# Editing an antibody against an ArsR family regulator

The starting design is an antibody Fv, a paired VH and VL, set against an ArsR family transcriptional regulator from Pseudomonadota.

Target: MARNAPQIVALLKALSHEGRLAILCHLAEAERSVTELERLLGLRQAAVSQQLARLRADGLVQARRDGKAIHYSLVEGPARRLIAELYRTCCAVT

Starting design: VH: QVQLQESGPGLVKPSQTLSLTCTVSAYSISLGGNWNWIRQHPGKGLEWIGYIASEDSTRYNPSLKSRVTISRDTSKNQFSLKLSSVTAADTAVYYCARALLPDYFDSWGQGTTLTVSS VL: DIQMTQSPSSLSASVGDRVTITCRASQNIYDSLAWYQQKPGKVPKPLIYSADTLESGVPSRFSGSGSGTDFTLTISSLQPEDVATYFCHQQVNGPSTFGAGTKLELK

Numbering runs sequentially along each chain. All structures and outcomes here are computed predictions, untested by experiment.

VH CDR-H2 lies along target Glu29 to Arg32 and reaches the helix bearing Glu36, Arg39 and Leu40. CDR-H1 hydrogen-bonds to target Glu29, Tyr87 and Val93, while CDR-H3 rests against target Ala84 and Arg88. VL meets target Gln62, Glu76 and Arg81.

Each design is made from, and compared with, the incumbent, the best design up to that point. Antibody residues are marked VH or VL; unmarked numbered residues belong to the target.

## VH Gly33→Leu + Glu55→Tyr

Problem: VH Gly33 hydrogen-bonds to Tyr87 through its backbone, and VH Glu55 salt-bridges Arg39 and touches Leu40. What do leucine and tyrosine do here?

Solution: The design is less likely to bind, by the model, and has no reliable pose. Lost charge pairing or crowding at the glycine could be responsible.

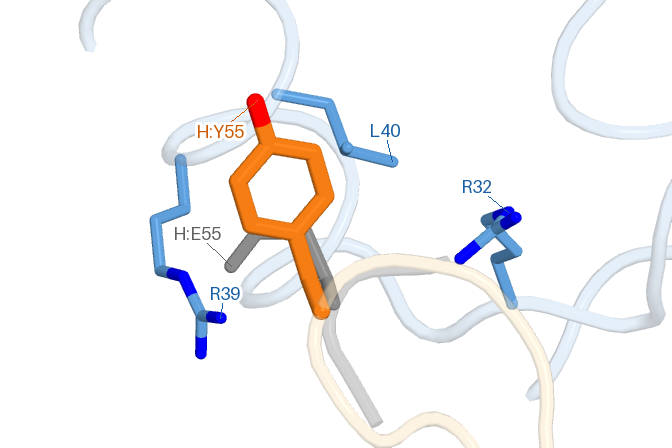
VH Glu55→Tyr by Arg32, Arg39 and Leu40, with the old side chain gray, the new orange and target residues blue. Dashes in these pictures mark polar contacts in a single prediction; a bond that most other predictions lack is treated as absent in the text.

## VH Leu101→Ile + VL Gly94→His

Problem: VH Leu101 rests against Ala84 and Arg88, while VL Gly94 has no lasting contact. How do isoleucine and histidine compare?

Solution: Together they are expected to enhance affinity, and this design becomes the incumbent. The isoleucine adds Ala28 and Tyr87, and the histidine grazes Glu31 and Arg64, though CDR-H2 loses some contacts. Better nonpolar packing may help, but neither edit is isolated.

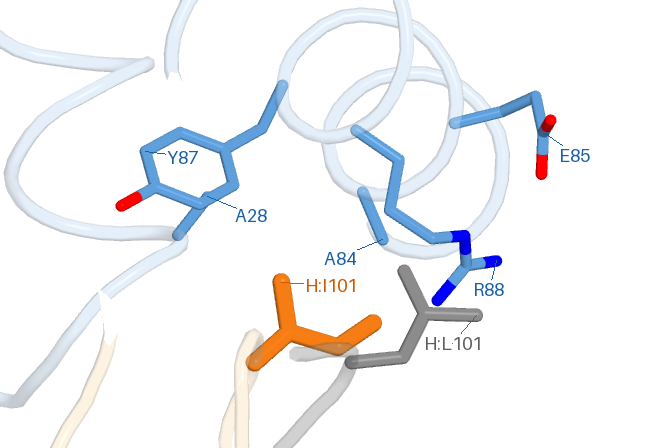
VH Leu101→Ile among Ala28, Ala84, Tyr87 and Arg88.

## VH Tyr51→Met

Problem: In the incumbent, VH Tyr51 leans on Ala30. Can flexible methionine stand in?

Solution: Predicted affinity is essentially unchanged, so the incumbent stays. Methionine makes no lasting contact, suggesting that the ring's touch on Ala30 contributes little.

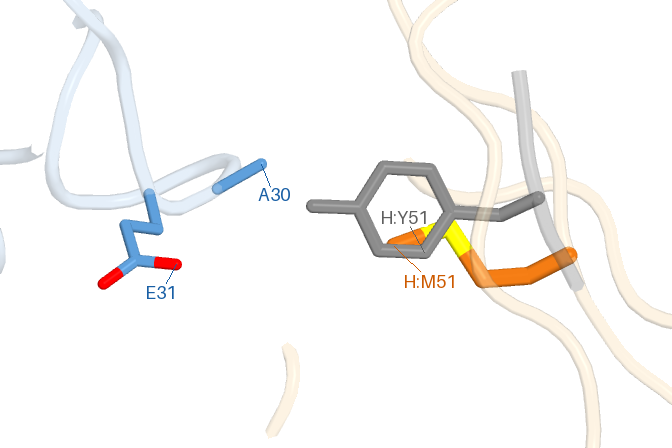
VH Tyr51→Met near Ala30 and Glu31.

## VH Ser57→Asn

Problem: VH Ser57 hydrogen-bonds to Glu36. What changes with an amide?

Solution: The model finds binding about as likely as before, and serine remains. Asparagine keeps the bond, so either small donor appears to serve.

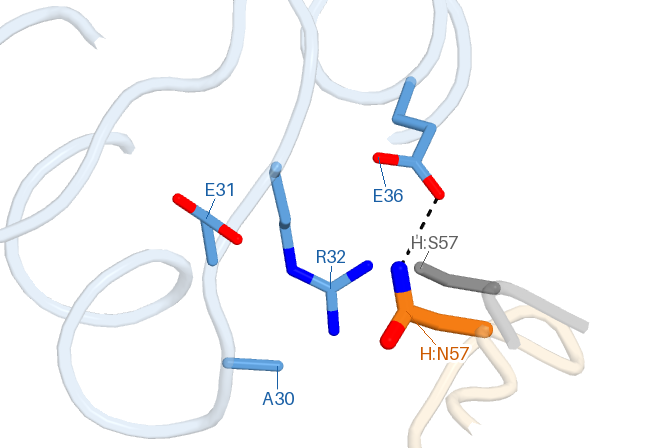
VH Ser57→Asn near Glu31, Arg32 and Glu36.

## VH Tyr27→Asp

Problem: VH Tyr27 now hydrogen-bonds to the backbone of Ala92. How does aspartate fare?

Solution: The edit is expected to reduce affinity sharply, and the placement becomes uncertain. Aspartate probably lacks the reach for that bond, and the ring may also support CDR-H1.

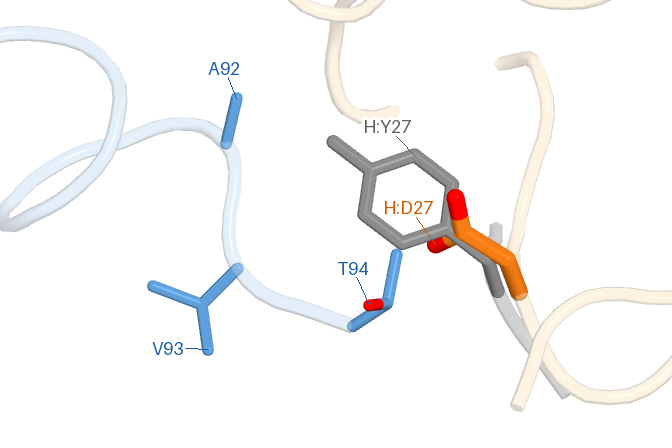
VH Tyr27→Asp by Ala92, Val93 and Thr94.

## VL Tyr30→Arg

Problem: VL Tyr30 lies against Glu76. What happens with a positive charge beside that acid?

Solution: By the model, this design is less likely to bind. No dependable pose emerges, but the result hints that a flat ring suits this loop better than an opposite charge.

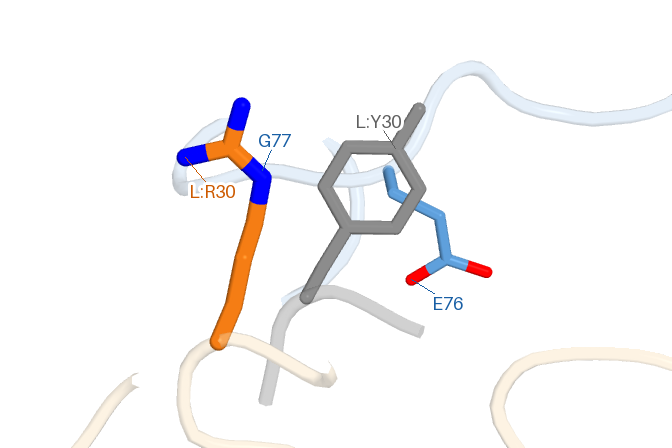
VL Tyr30→Arg near Glu76 and Gly77.

## VH Gly32→Ile

Problem: VH Gly32 only brushes Glu29 and Tyr87. What does a branched side chain do there?

Solution: Expected affinity falls steeply, and the model cannot place the antibody with confidence. Branching so near the backbone may distort CDR-H1.

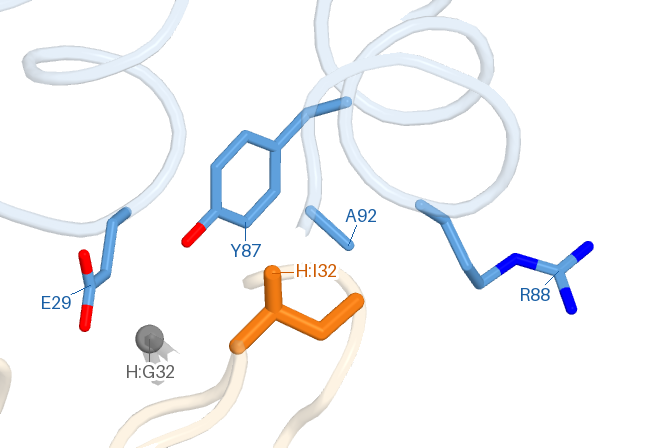
VH Gly32→Ile near Glu29, Tyr87, Arg88 and Ala92.

## VL Pro95→Arg

Problem: VL Pro95, in CDR-L3, has no consistent contact with the target. Does arginine make a difference?

Solution: The design is far more likely to bind, by the model, and takes over as incumbent. Arginine makes no lasting contact either, yet VH Tyr51, Ala53 and Ser54 recover contacts with target Glu31, Glu29 and Arg32, respectively. The effect seems indirect, perhaps through loop shape or VH–VL seating.

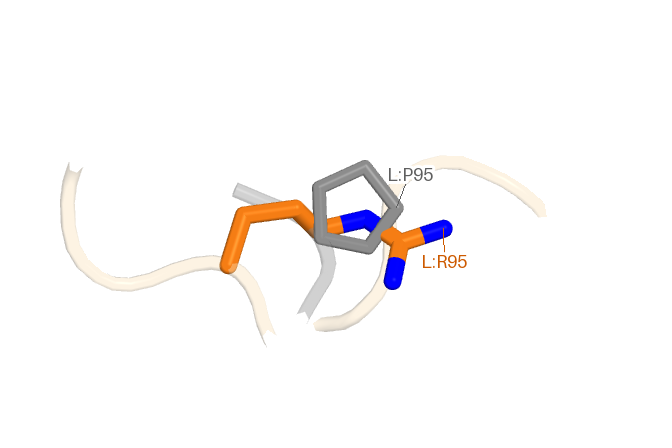
VL Pro95→Arg, with the old binder laid onto the new pose and no target residue close enough to draw.

## VH Ala53→His + Ile101→Glu

Problem: VH Ala53 touches Glu29, and VH Ile101 sits against Tyr87 and Arg88. How do polar replacements behave?

Solution: The pair is expected to reduce affinity greatly and leaves the pose unresolved. Histidine may crowd Glu29, or glutamate may dislike its partly nonpolar surroundings.

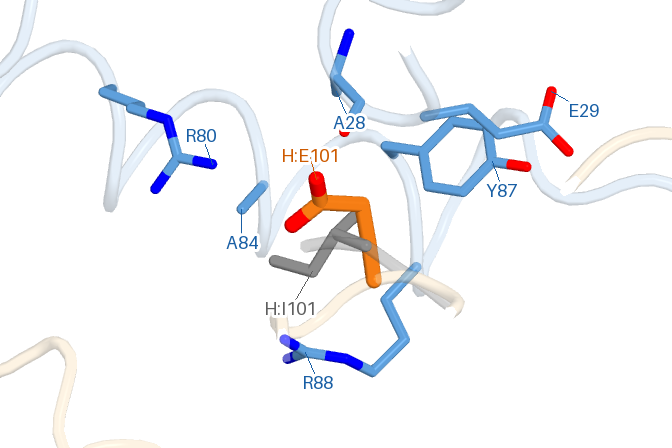
VH Ile101→Glu among Ala28, Ala84, Tyr87 and Arg88.

## VH Ile101→Asp

Problem: VH Ile101 contacts Tyr87 and Arg88. What does an acid do here on its own?

Solution: Binding becomes much less likely, by the model, with no trustworthy pose. Despite the nearby arginines, stripping water from a carboxylate beside Ala84 and Tyr87 probably costs too much.

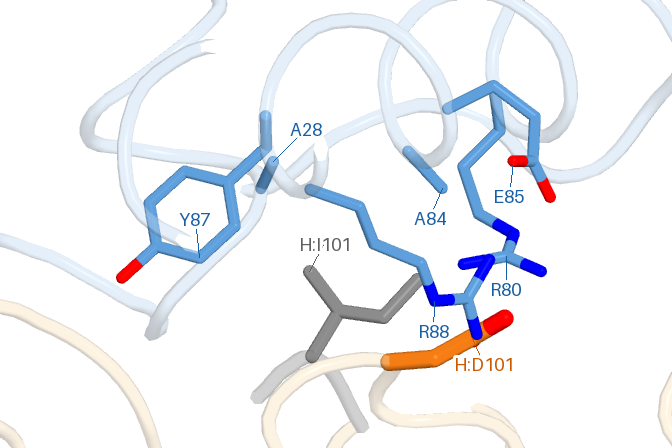
VH Ile101→Asp, laid onto the earlier design's pose, near Ala84, Tyr87 and Arg88.

## VH Asp103→Tyr

Problem: VH Asp103 forms a salt bridge with Arg88. How does an aromatic ring compare?

Solution: Expected affinity holds about level, and the edit is not kept. Tyrosine lies against Arg80, Arg81 and Ala84 and hydrogen-bonds to the Arg81 backbone, apparently offsetting the lost bridge.

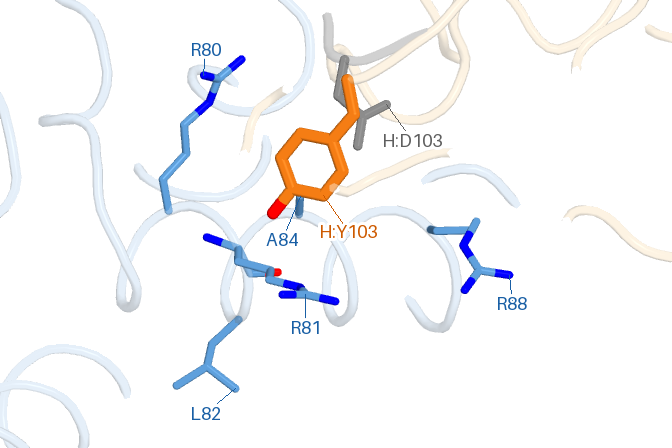
VH Asp103→Tyr by Arg80, Arg81, Ala84 and Arg88.

## VH Tyr51→Phe + Asp103→Asn

Problem: VH Tyr51 touches Ala30 and again bonds to the Glu31 backbone, while VH Asp103 pairs with Arg88. What follows from two conservative swaps?

Solution: A large drop in affinity is expected. Phenylalanine only skims Ala30, asparagine only skims Arg80, and VH Ser54 and Ser57 lose hydrogen bonds. Each position tolerated another edit, so the harm may come from losing both polar contacts with little in return.

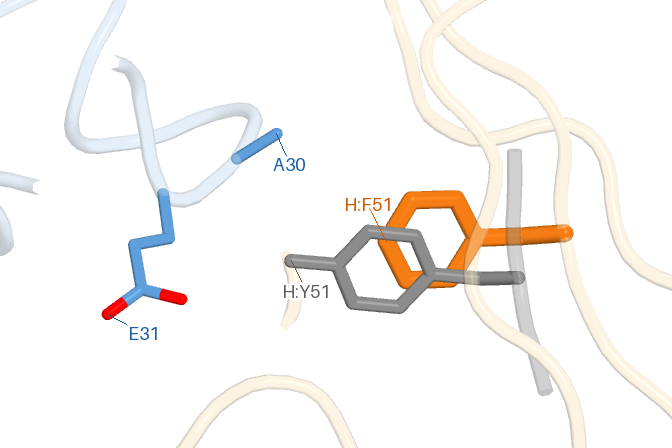
VH Tyr51→Phe near Ala30 and Glu31.

## VL Ser32→Lys

Problem: VL Ser32 lightly contacts Glu76 and Arg80. How does lysine sit between opposite charges?

Solution: The model rates this design far less likely to bind. Lysine salt-bridges Glu76 but also approaches Arg80, and hydrogen bonds to Glu31, Arg32 and Gln62 disappear elsewhere. Repulsion and bulk plausibly outweigh the new bridge.

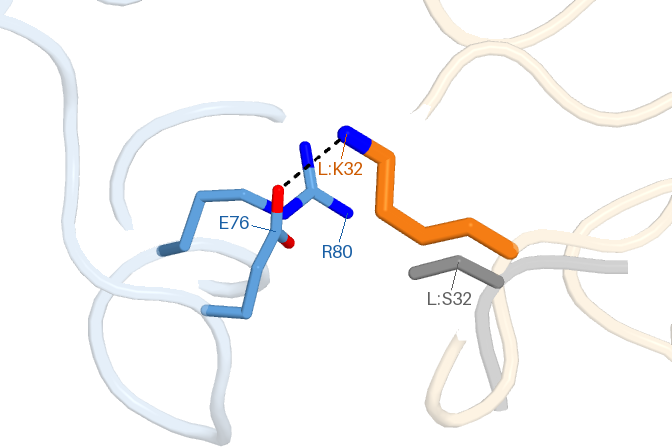
VL Ser32→Lys by Glu76 and Arg80.

## VH Gly32→Arg

Problem: VH Gly32 has just glancing contact with Glu29 and Tyr87. What about a long, charged side chain?

Solution: Affinity is expected to stay much the same, and glycine is retained. Arginine settles against Tyr87, which suggests that isoleucine's trouble was shape more than size.

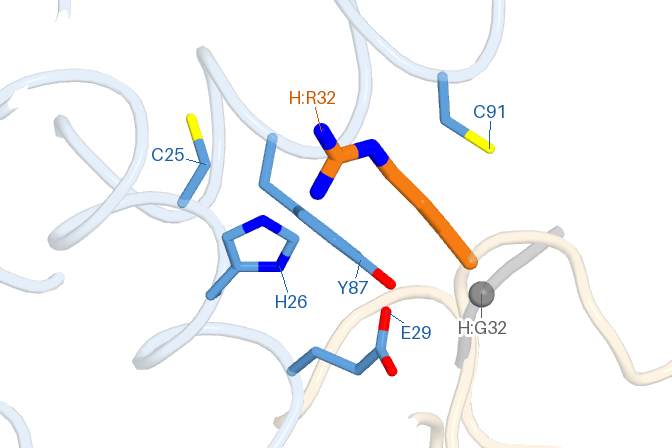
VH Gly32→Arg near His26, Glu29, Tyr87 and Cys91.

## VH Ile101→Ala

Problem: VH Ile101 still rests on Tyr87 and Arg88. What does trimming it to a methyl group do?

Solution: This edit is expected to enhance affinity, giving a new incumbent. Alanine touches Ala84 and Tyr87, while VH Tyr27 and Leu31 gain contact with target Ala92 and VL Asp52 salt-bridges target Arg81. A small nonpolar residue may let both chains settle closer.

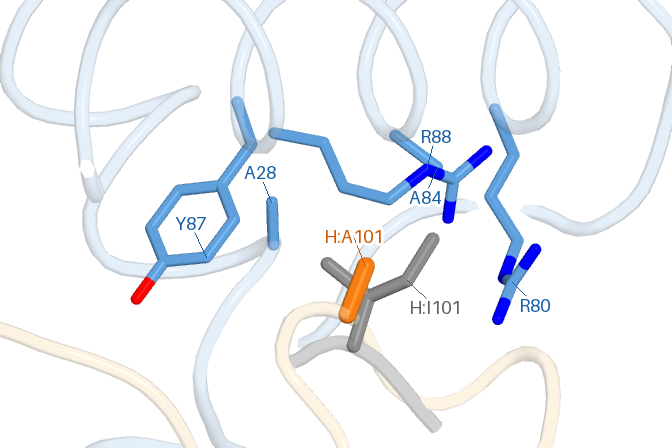
VH Ile101→Ala among Ala28, Ala84, Tyr87 and Arg88.

## VH Leu31→Phe + VL Asn93→Asp

Problem: VH Leu31 covers Ala92, Val93 and Thr94, and VL Asn93 hydrogen-bonds to Gln62. How do phenylalanine and aspartate perform?

Solution: By the model, binding is much less likely. Phenylalanine keeps only Thr94, aspartate loses Gln62, and CDR-L2 releases Arg81. A poorly fitting ring, the missing amide donor or both could explain it.

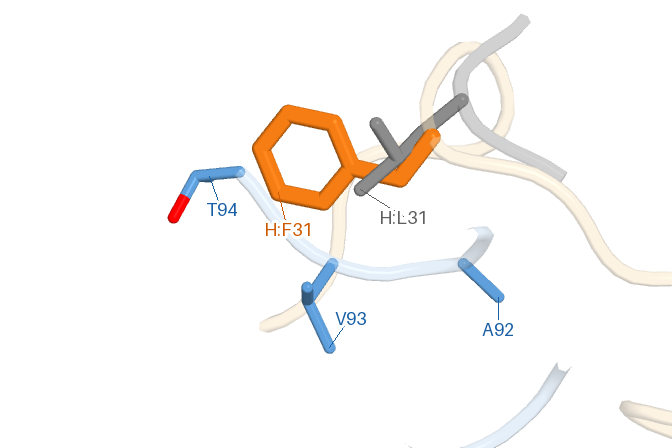
VH Leu31→Phe by Ala92, Val93 and Thr94.

## VH Leu31→Asp + Leu100→Tyr

Problem: VH Leu31 lies along Ala92 to Thr94, and VH Leu100 against Tyr87 and Arg88. What happens when both leucines change?

Solution: The combination is expected to reduce affinity. Aspartate merely grazes Ala92 and Val93, and tyrosine keeps only Arg88. Some contacts appear elsewhere, but the Ala92 hydrogen bond and CDR-L2's hold on Arg81 go. Weaker nonpolar packing at either site is a plausible cause.

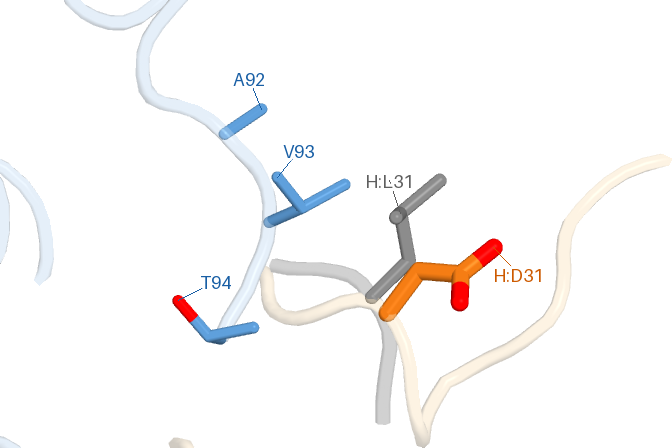
VH Leu31→Asp by Ala92, Val93 and Thr94.

## The final design

The overall best carries VH Leu101→Ala (by way of isoleucine), VL Gly94→His and VL Pro95→Arg. By the model, it is far more likely to bind than the start, and its interface is confidently predicted.

Final design: VH: QVQLQESGPGLVKPSQTLSLTCTVSAYSISLGGNWNWIRQHPGKGLEWIGYIASEDSTRYNPSLKSRVTISRDTSKNQFSLKLSSVTAADTAVYYCARALAPDYFDSWGQGTTLTVSS VL: DIQMTQSPSSLSASVGDRVTITCRASQNIYDSLAWYQQKPGKVPKPLIYSADTLESGVPSRFSGSGSGTDFTLTISSLQPEDVATYFCHQQVNHRSTFGAGTKLELK

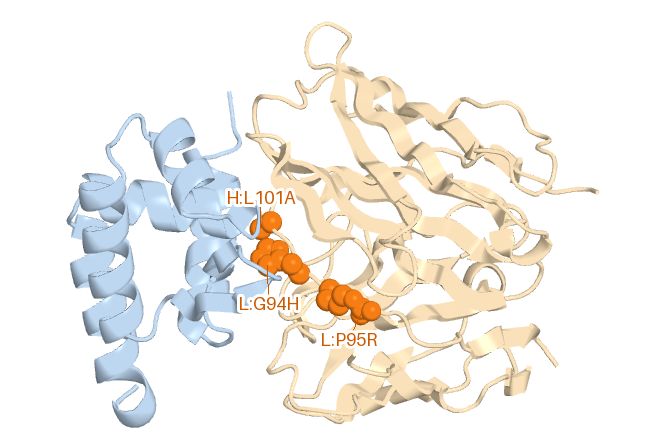
The whole final complex, target pale blue and binder pale orange, with side chains changed from the start as orange spheres.

## What this target wants

Against target Ala84 and Tyr87, the predictions favor a small nonpolar residue at VH position 101. They also favor keeping VH Tyr27 and Leu31 on the target's C-terminal tail, VH Leu100 beside Tyr87 and Arg88, and VL Tyr30 against Glu76, although the leucines were only changed in paired edits.

The rest of the modelled interface is largely polar. VH Ser54 and Ser57 hydrogen-bond around Glu29, Arg32 and Glu36, and VL Asn93 bonds to Gln62. Antibody acids meet target arginines: VH Glu55 with Arg39, VH Asp103 with Arg80 and Arg88, and VL Asp31 and Asp52 with Arg81. Tyrosine can substitute at VH position 103, and arginine is favored at VL position 95, seemingly for indirect reasons.

The predictions disfavor acids at VH positions 27 and 101, isoleucine at VH position 32, and positive charges at VL positions 30 and 32. A nearby opposite charge on this target is not enough to justify an edit.